The nanobody covers a mixed surface on a SnoaL-like domain protein from Bacteroidota: one face of a helix, strands bearing aromatic side chains, and loops that carry both acidic and basic residues. All structures and changes in binding described here are computed predictions, not laboratory measurements.

Target sequence: MLKIQKNNTPKKESITINNQNTMDLTKISNPTVKNAIEALQANDKNAWYAFFTDDVTFTDDGRTMNFKSFFDNAFNHKEKFLTIDQVDNDGKNITGNFYAGQWGTFKVFFNFHQQADGKFNRLDIGQAR

Starting nanobody: QVQLQESGGGSVQAGGSLTLSCAASGYTDSLNYYGWFRQAPGKENEGVAAIDTKDGSTTYADSVKGRFTISRDNAKDTVYLRMNSLKPEDTAIYYCASRKEPGYYIEQYKYWGQGTQVTVSS

Modelled complex:
Amino acid sequence: MLKIQKNNTPKKESITINNQNTMDLTKISNPTVKNAIEALQANDKNAWYAFFTDDVTFTDDGRTMNFKSFFDNAFNHKEKFLTIDQVDNDGKNITGNFYAGQWGTFKVFFNFHQQADGKFNRLDIGQAR
Amino acid sequence: QVQLQESGGGSVQAGGSLTLSCAASGYTDSLNYYGWFRQAPGKENEGVAAIDTKDGSTTYADSVKGRFTISRDNAKDTVYLRMNSLKPEDTAIYYCASRKEPGYYIEQYKYWGQGTQVTVSS
């Protein structure tokens, strides 16, 4: 039997949320990556998916996973960056602290792979050192 | 047709240890991923630990990393959660869950145990 309980405690107790909804993303030099991260931060999964090809490949800590299944759940749990700490590879490699819903907060990387038309055909994520 | 049964819960003082067991029975050959989840009164469900039975890789929630260890008995369909350095905030009902493919989210798990209570007093 699945036991899910609605709980209003963690989000309201941890942080004043206003600044995180308008998080400063100016470090992200690649405009398409910046716009995709804005969609993630806004919990707008349709906008997020629109940046990716239909056949996008996806890994988490090197393990191949289903992209849509993962992010449908990530958006349902309101997962998002809390900080953007480092940006590399012409704005395509993002490192920061990430709220991972049921599992807590982790330092992670998001490494976007962009094809010639600007869409992403691969995303690799995982825990950063 | 698949059943998961937790055991090993109980009451301990802060700093103590407990080991939970999750015994799987029925048609278990396709169950490749096991997770422990917990729910404290008034809180949302949390992930605790998970193990991929094929390669032994593990995942831990940030709140339990370094204190809890998930493991599997290769000869039995049994997964363990060894909990050390227990804190009052670890008090919860602990649930074992399983699924065919790797996954982190509670919504993805198909098979669930009935839960075992862990109480840590200060």

Residues are numbered sequentially along each chain, not by an antibody scheme. Each round mutates the working design, the best nanobody so far, and is compared with it.

Round 1 makes Y104->F in CDR3, where the tyrosine hydrogen-bonds to target D60 and lies against D60, M65, F70 and W103. Computed binding is essentially unchanged, and the tyrosine stays. Phenylalanine loses target D60 but keeps the other packing and a backbone hydrogen bond with W103, which suggests that the hydroxyl adds little.

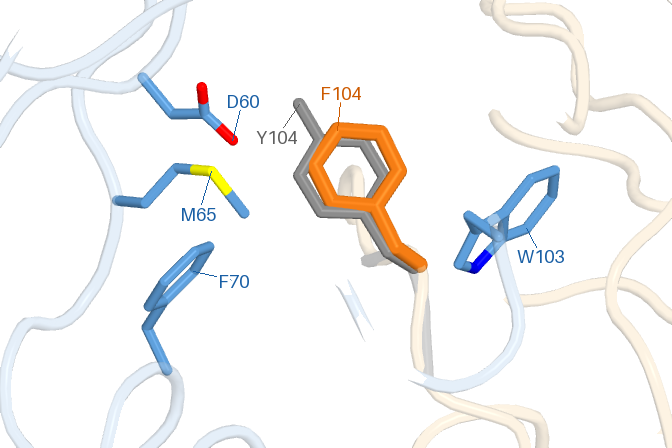
Binder Y104->F, with the old side chain in gray, the new one in orange, and target D60, M65, F70 and W103 in blue. These views use one predicted model apiece and draw its polar contacts as dashes; the text goes by what most predictions agree on, which may be fewer bonds.

Round 2 tests Y105->A. This CDR3 tyrosine rests against target F70, N73, A74 and H77 on the helix, and both touches and hydrogen-bonds to E79. Predicted affinity decreases sharply, and the mutation is dropped. The model finds no reliable placement for the nanobody, probably because a methyl group cannot cover the surface that the ring occupies.

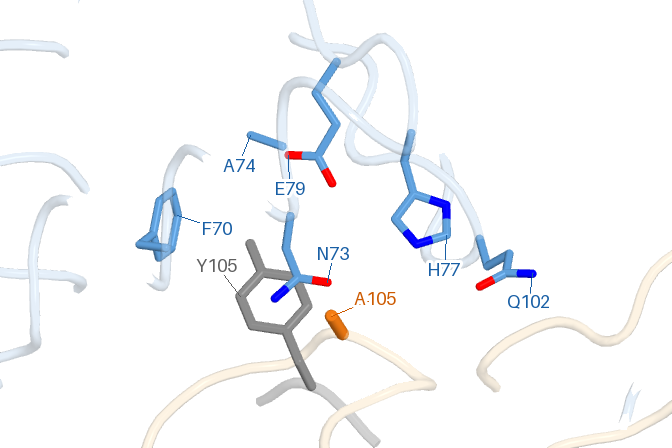
Binder Y105->A among target F70, N73, A74, H77, E79 and Q102.

In round 3, G103->V adds a side chain to a CDR3 glycine that only grazes target M65. The variant comes out far behind in the prediction and is set aside. It has no dependable bound pose. A branched side chain may crowd the interface, or the loop may need a backbone shape that glycine adopts more easily.

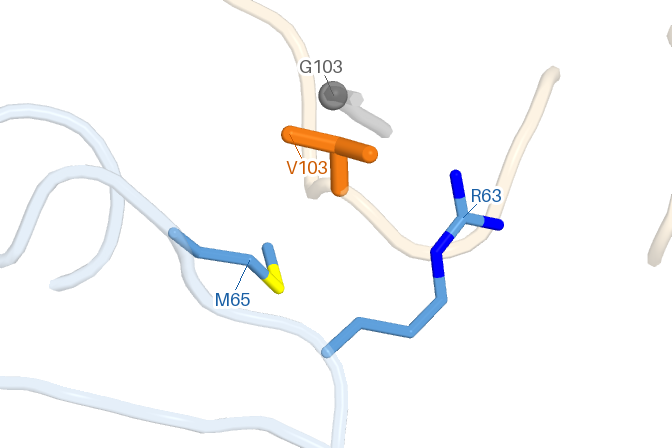
Binder G103->V beside target R63 and M65.

Round 4 introduces E107->S at a CDR3 glutamate that touches target H77 and hydrogen-bonds to it. By the model, this nanobody is much less likely to bind, so the glutamate remains. The complex is too uncertain to assign contacts, but serine is plausibly too short to reach the histidine, and it also lacks the charge.

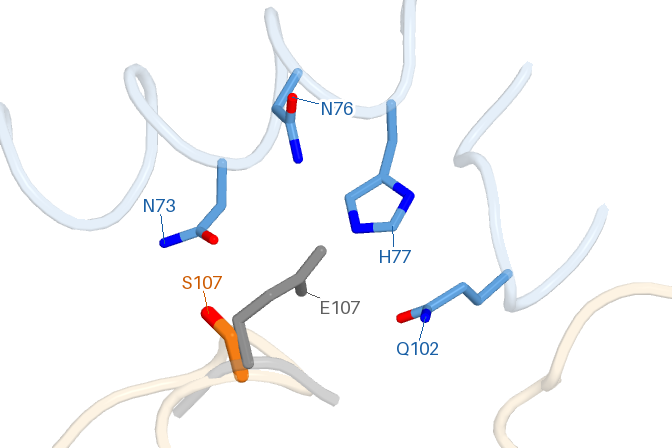
Binder E107->S, laid onto the earlier design's pose, with target N73, N76, H77 and Q102.

Round 5 moves to CDR2 with D52->W, replacing an aspartate that forms a salt bridge with target R63. Computed binding goes up, and the variant becomes the working design. The tryptophan lies against target R63, while binder E107 loses its packing against target H77 but keeps the hydrogen bond. An aromatic ring can pair well with arginine's flat, charged group, which may outweigh the lost salt bridge in this setting.

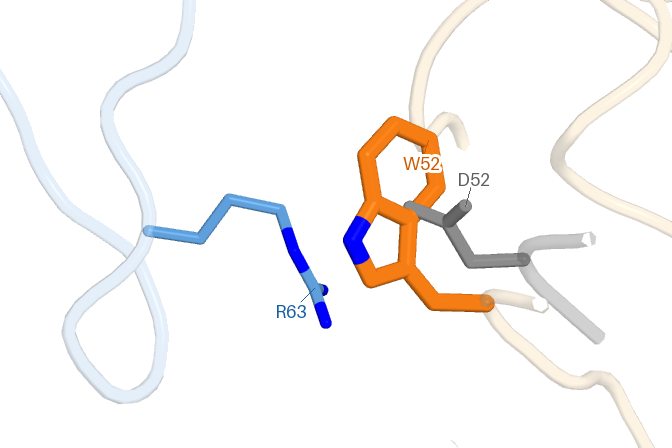
Binder D52->W next to target R63.

Round 6 combines D55->Q, G103->V, Y104->V and E107->Y. Binder D55 and G103 make only glancing contact with target R63 and M65, respectively. Binder Y104 sits among target D60, M65, F70 and W103, and binder E107 hydrogen-bonds to target H77. The combination is expected to be a much weaker binder and is discarded. No convincing complex emerges. G103->V, already damaging alone, could be enough to explain this, though the four effects cannot be separated.

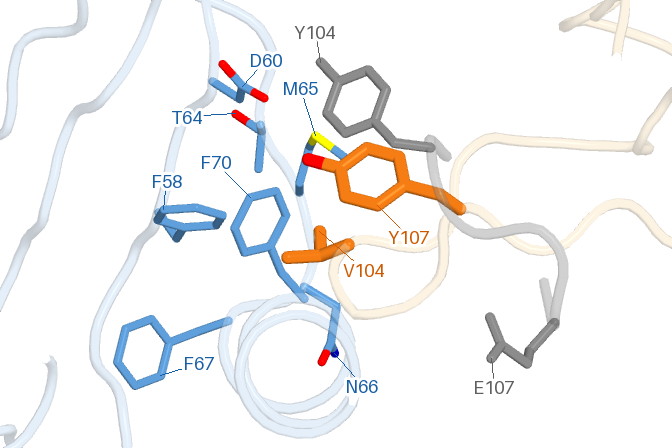
Binder Y104->V and E107->Y, overlaid on the earlier design's pose, with target residues including D60, M65, F67 and F70.

Round 7 alters CDR3 with P102->D, G103->F, Y105->H and E107->L. In that order, the old residues lean on target R63, brush M65, cover the helix and E79, and hydrogen-bond to H77. Computed binding goes down steeply, and none of the mutations is kept. The model cannot place this variant with confidence. Three of the positions have proved sensitive individually, so several losses may be adding up.

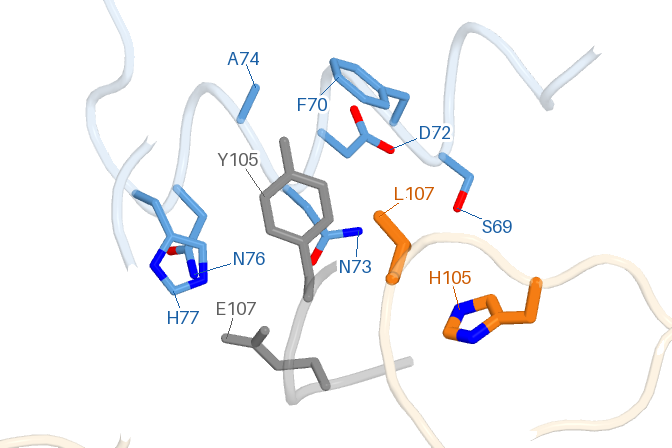
Binder Y105->H and E107->L, laid onto the earlier design's pose, near target F70, N73, A74, N76 and H77.

Round 8 applies D55->A, S57->D, Y104->R and E107->M. Binder D55 skims target R63 and binder S57 hydrogen-bonds to it, while the tyrosine contacts target D60, M65, F70 and W103 and the glutamate bonds to H77. The variant falls far behind in the prediction, leaving the working design as it is. Without a trustworthy pose, contacts cannot identify the cause. Removal of binder E107 is one candidate, given round 4.

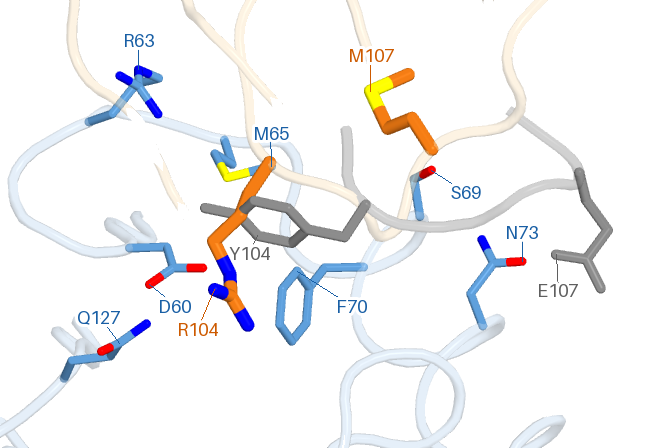
Binder Y104->R and E107->M, superposed on the earlier design's pose, with target residues including D60, R63, M65, F70 and N73.

Round 9 brings together T59->F, P102->Y, Y104->L and Y105->W. Binder T59 touches target W103 and binder P102 touches target R63. The first tyrosine spans target D60, M65, F70 and W103, and the second covers the helix and E79. Predicted affinity decreases greatly, and the set is rejected. Binder F59 reaches target F106 as well as W103, binder Y102 meets target M65, and binder W105 keeps the tyrosine's partners. The leucine retains only target W103, and binder D62 loses a hydrogen bond to the backbone of target T105. Thinner packing around the leucine may contribute, as may the strain of fitting three larger side chains.

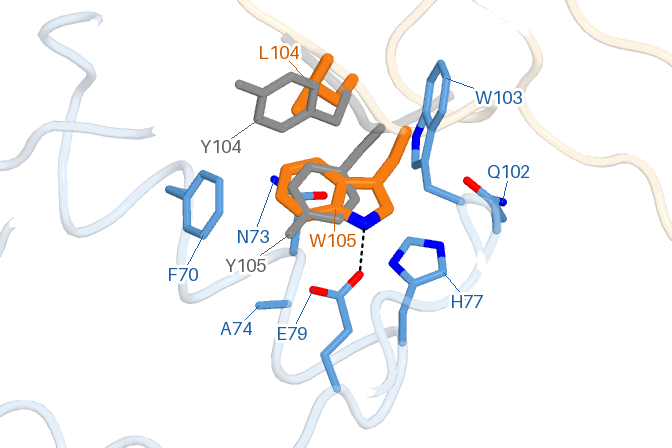
Binder Y105->W and Y104->L with target F70, N73, A74, H77, E79, Q102 and W103.

In round 10, Y105->E puts an acid in place of the ring that covers the target helix and bonds to E79. The result is far less likely to bind, by the model, and is not retained. The glutamate touches only target N73, and the nanobody shifts. Binder N45 gains a backbone hydrogen bond with target Q102, but binder A61 and D62 lose their links to target W103 and T105. Lost ring packing, perhaps with repulsion from target E79, seems to unsettle even the framework contacts.

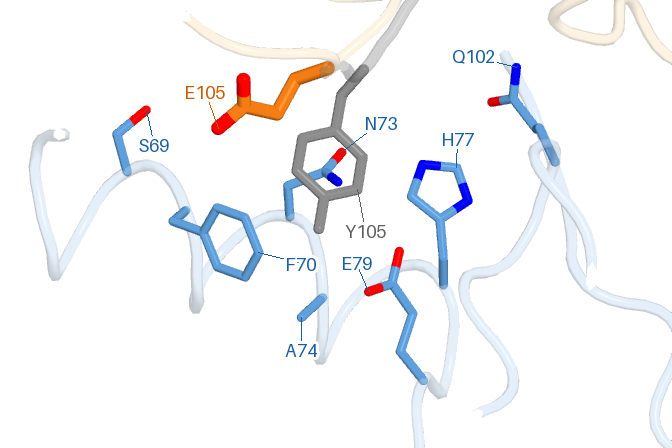
Binder Y105->E with target S69, F70, N73, A74, H77, E79 and Q102.

Round 11 tests P102->M at the proline that rests against target R63. Computed binding goes down by a wide margin, so the proline stays. Methionine touches both R63 and M65 on the target, and the contacts therefore do not explain the loss. Proline's rigid backbone may help to hold CDR3 in shape.

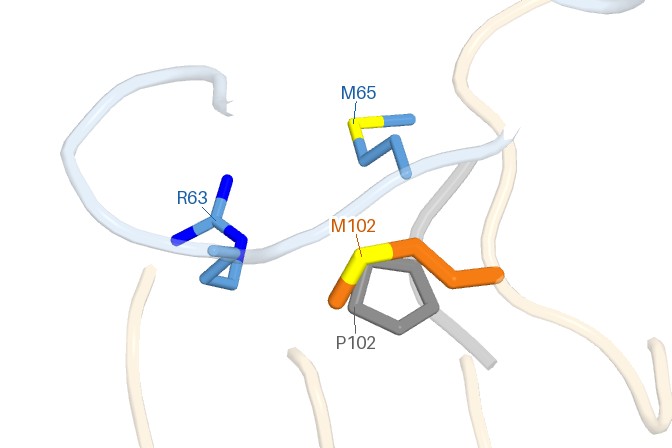
Binder P102->M beside target R63 and M65.

Round 12 takes Y105->W alone, enlarging the ring that meets target F70, N73, A74, H77 and E79. The variant is expected to be a weaker binder and is not carried forward. Tryptophan keeps all these partners, including the hydrogen bond to target E79, and costs less than alanine or glutamate does. The site appears to suit an aromatic ring, with tyrosine the closer fit.

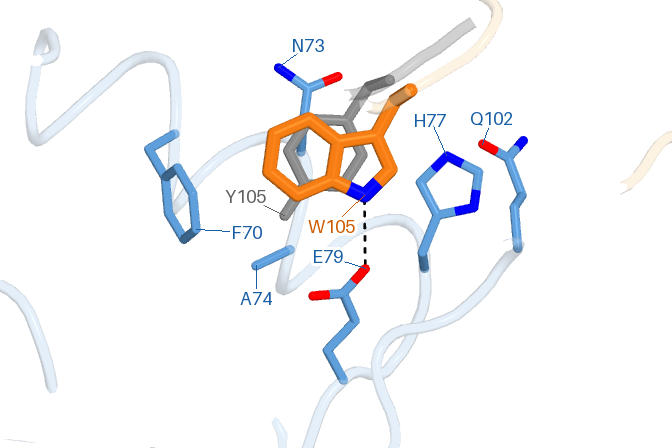
Binder Y105->W among target F70, N73, A74, H77, E79 and Q102.

Round 13 combines S57->Y, T59->I, R99->G and Y104->R. Binder S57 hydrogen-bonds to target R63, binder T59 touches target W103, and binder R99 has no lasting contact. Binder Y104 lies among target D60, M65, F70 and W103. The variant comes out ahead in the prediction, and all four mutations enter the working design.

Binder Y57 now hydrogen-bonds to target D61 and lies against R63, while the isoleucine stays on target W103. Binder R104 keeps its contacts with that tryptophan and adds a salt bridge to target E79 and a hydrogen bond to the backbone of A100. Elsewhere, binder N45 gains a backbone hydrogen bond with target Q102, binder E107 again presses against target H77, and binder P102 leaves target R63. The new polar links plausibly help, but no single mutation can be credited. Y104->R is also part of round 8, so the loss there does not rule out arginine at this position.

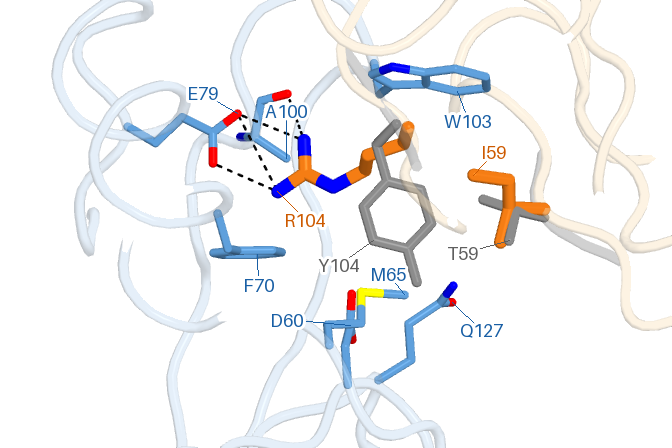
Binder Y104->R and T59->I with target D60, M65, F70, E79, A100, W103 and Q127.

Round 14 makes W52->D, restoring the starting residue where the tryptophan by now has no consistent contact with the target. Predicted affinity increases, and this becomes the working design. The aspartate re-forms its salt bridge with target R63. A likely reading is that binder Y57 has taken over the aromatic packing against that arginine, making a negative charge more useful at position 52. Together with round 5, this shows that the preferred residue can depend on the rest of the design.

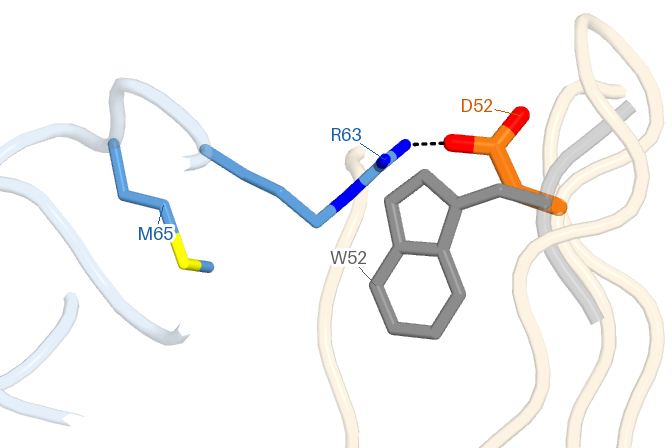
Binder W52->D next to target R63 and M65.

Round 15 applies Y57->S, I59->T, G99->I and Q108->E. Beforehand, the tyrosine engages target D61 and R63, the isoleucine touches W103, the glycine has no stable partner, and the glutamine just reaches S69 and N73. The model makes this variant much less likely to bind, and it is discarded. Binder S57 and E108 hydrogen-bond to target R63 and S69, respectively, the threonine stays on target W103, and binder I99 finds no partner. Binder R104 trades target E79 and A100 for salt bridges with D60 and D61. Binder P102 returns to target R63, and binder N45 loses target Q102. The missing ring and the redirected arginine may both matter, and the new salt bridges evidently do not compensate.

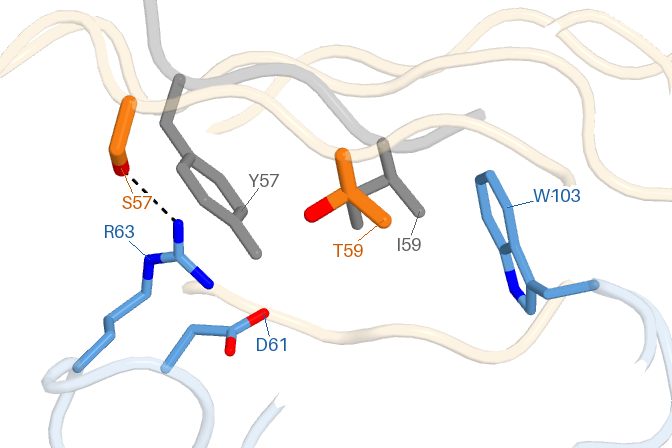
Binder Y57->S and I59->T with target D61, R63 and W103.

In round 16, Y105->V substitutes a small hydrophobic side chain for the ring on the target helix and E79. Computed binding goes down heavily, and the tyrosine is kept. Valine reaches only target N73. Binder E107 loses its hydrogen bond to target N76 and its packing against H77, while binder R104 loses target A100 and gains a salt bridge with D60. Hydrophobic character alone seems insufficient, and the ring may also help to position its neighbors.

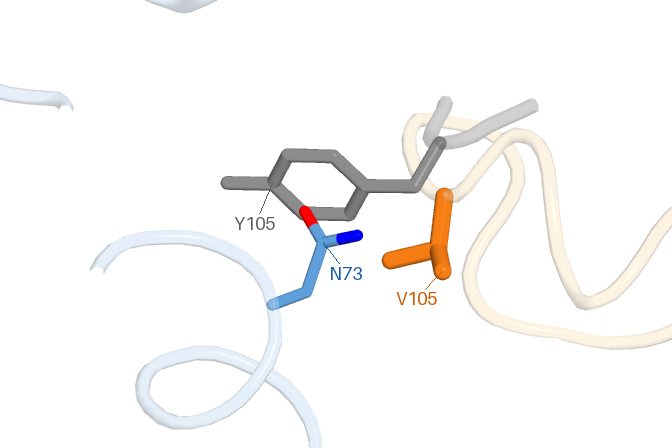
Binder Y105->V beside target N73, with the old binder laid onto the new pose.

Round 17 tests P102->G, at a proline that now only brushes target M65. The variant comes out behind in the prediction and is dropped. Glycine makes no persistent contact, and binder R104 loses its hydrogen bond to the backbone of target A100. As with methionine, the result fits a role for proline in shaping the loop.

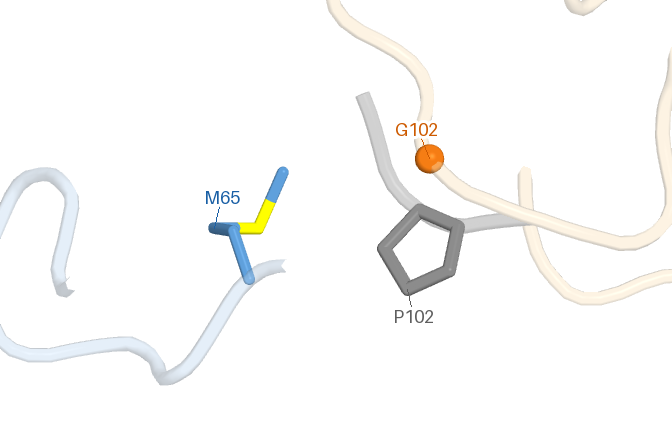
Binder P102->G near target M65.

The best design overall is the one from round 14, which differs from the start by S57->Y, T59->I, R99->G and Y104->R. It is expected to be a much stronger binder than the starting nanobody, and its interface is predicted with confidence.

Final nanobody: QVQLQESGGGSVQAGGSLTLSCAASGYTDSLNYYGWFRQAPGKENEGVAAIDTKDGYTIYADSVKGRFTISRDNAKDTVYLRMNSLKPEDTAIYYCASGKEPGRYIEQYKYWGQGTQVTVSS

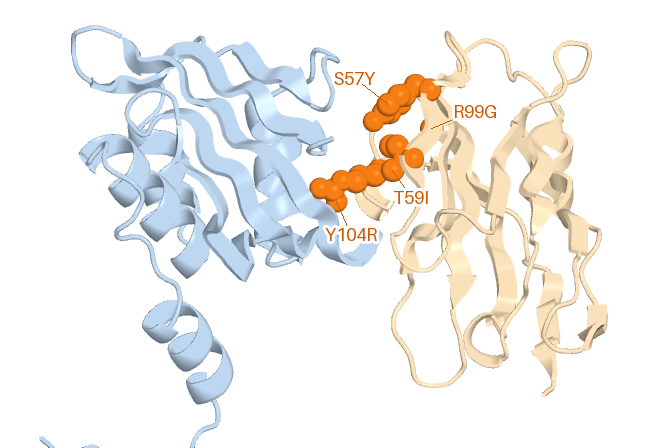
The final complex, with the target in pale blue, the binder in pale orange, and the side chains that differ from the start as orange spheres.

The predictions favor a binder that engages three parts of this target. On the helix, they favor tyrosine at binder position 105, covering target F70, N73, A74 and H77 and bonding to nearby E79, with binder E107 hydrogen-bonding to target N76 and H77. Around target W103, they favor nonpolar packing from binder F37, I59 and A61, alongside backbone hydrogen bonds from binder N45 and G47 to target Q102 and from binder D62 to target W103, although these framework residues are untested. Binder position 104 accepts an aromatic ring or, with the accompanying mutations, an arginine that reaches target E79. At the target loop bearing D61 and R63, the favored arrangement is an aromatic side chain, binder Y57, with binder D52 and D55 forming salt bridges to the arginine.

The predictions disfavor small or acidic side chains at binder position 105 and, less severely, tryptophan. They also argue against giving up binder E107, or replacing binder P102 and G103, which touch the target only lightly but probably set the shape of CDR3.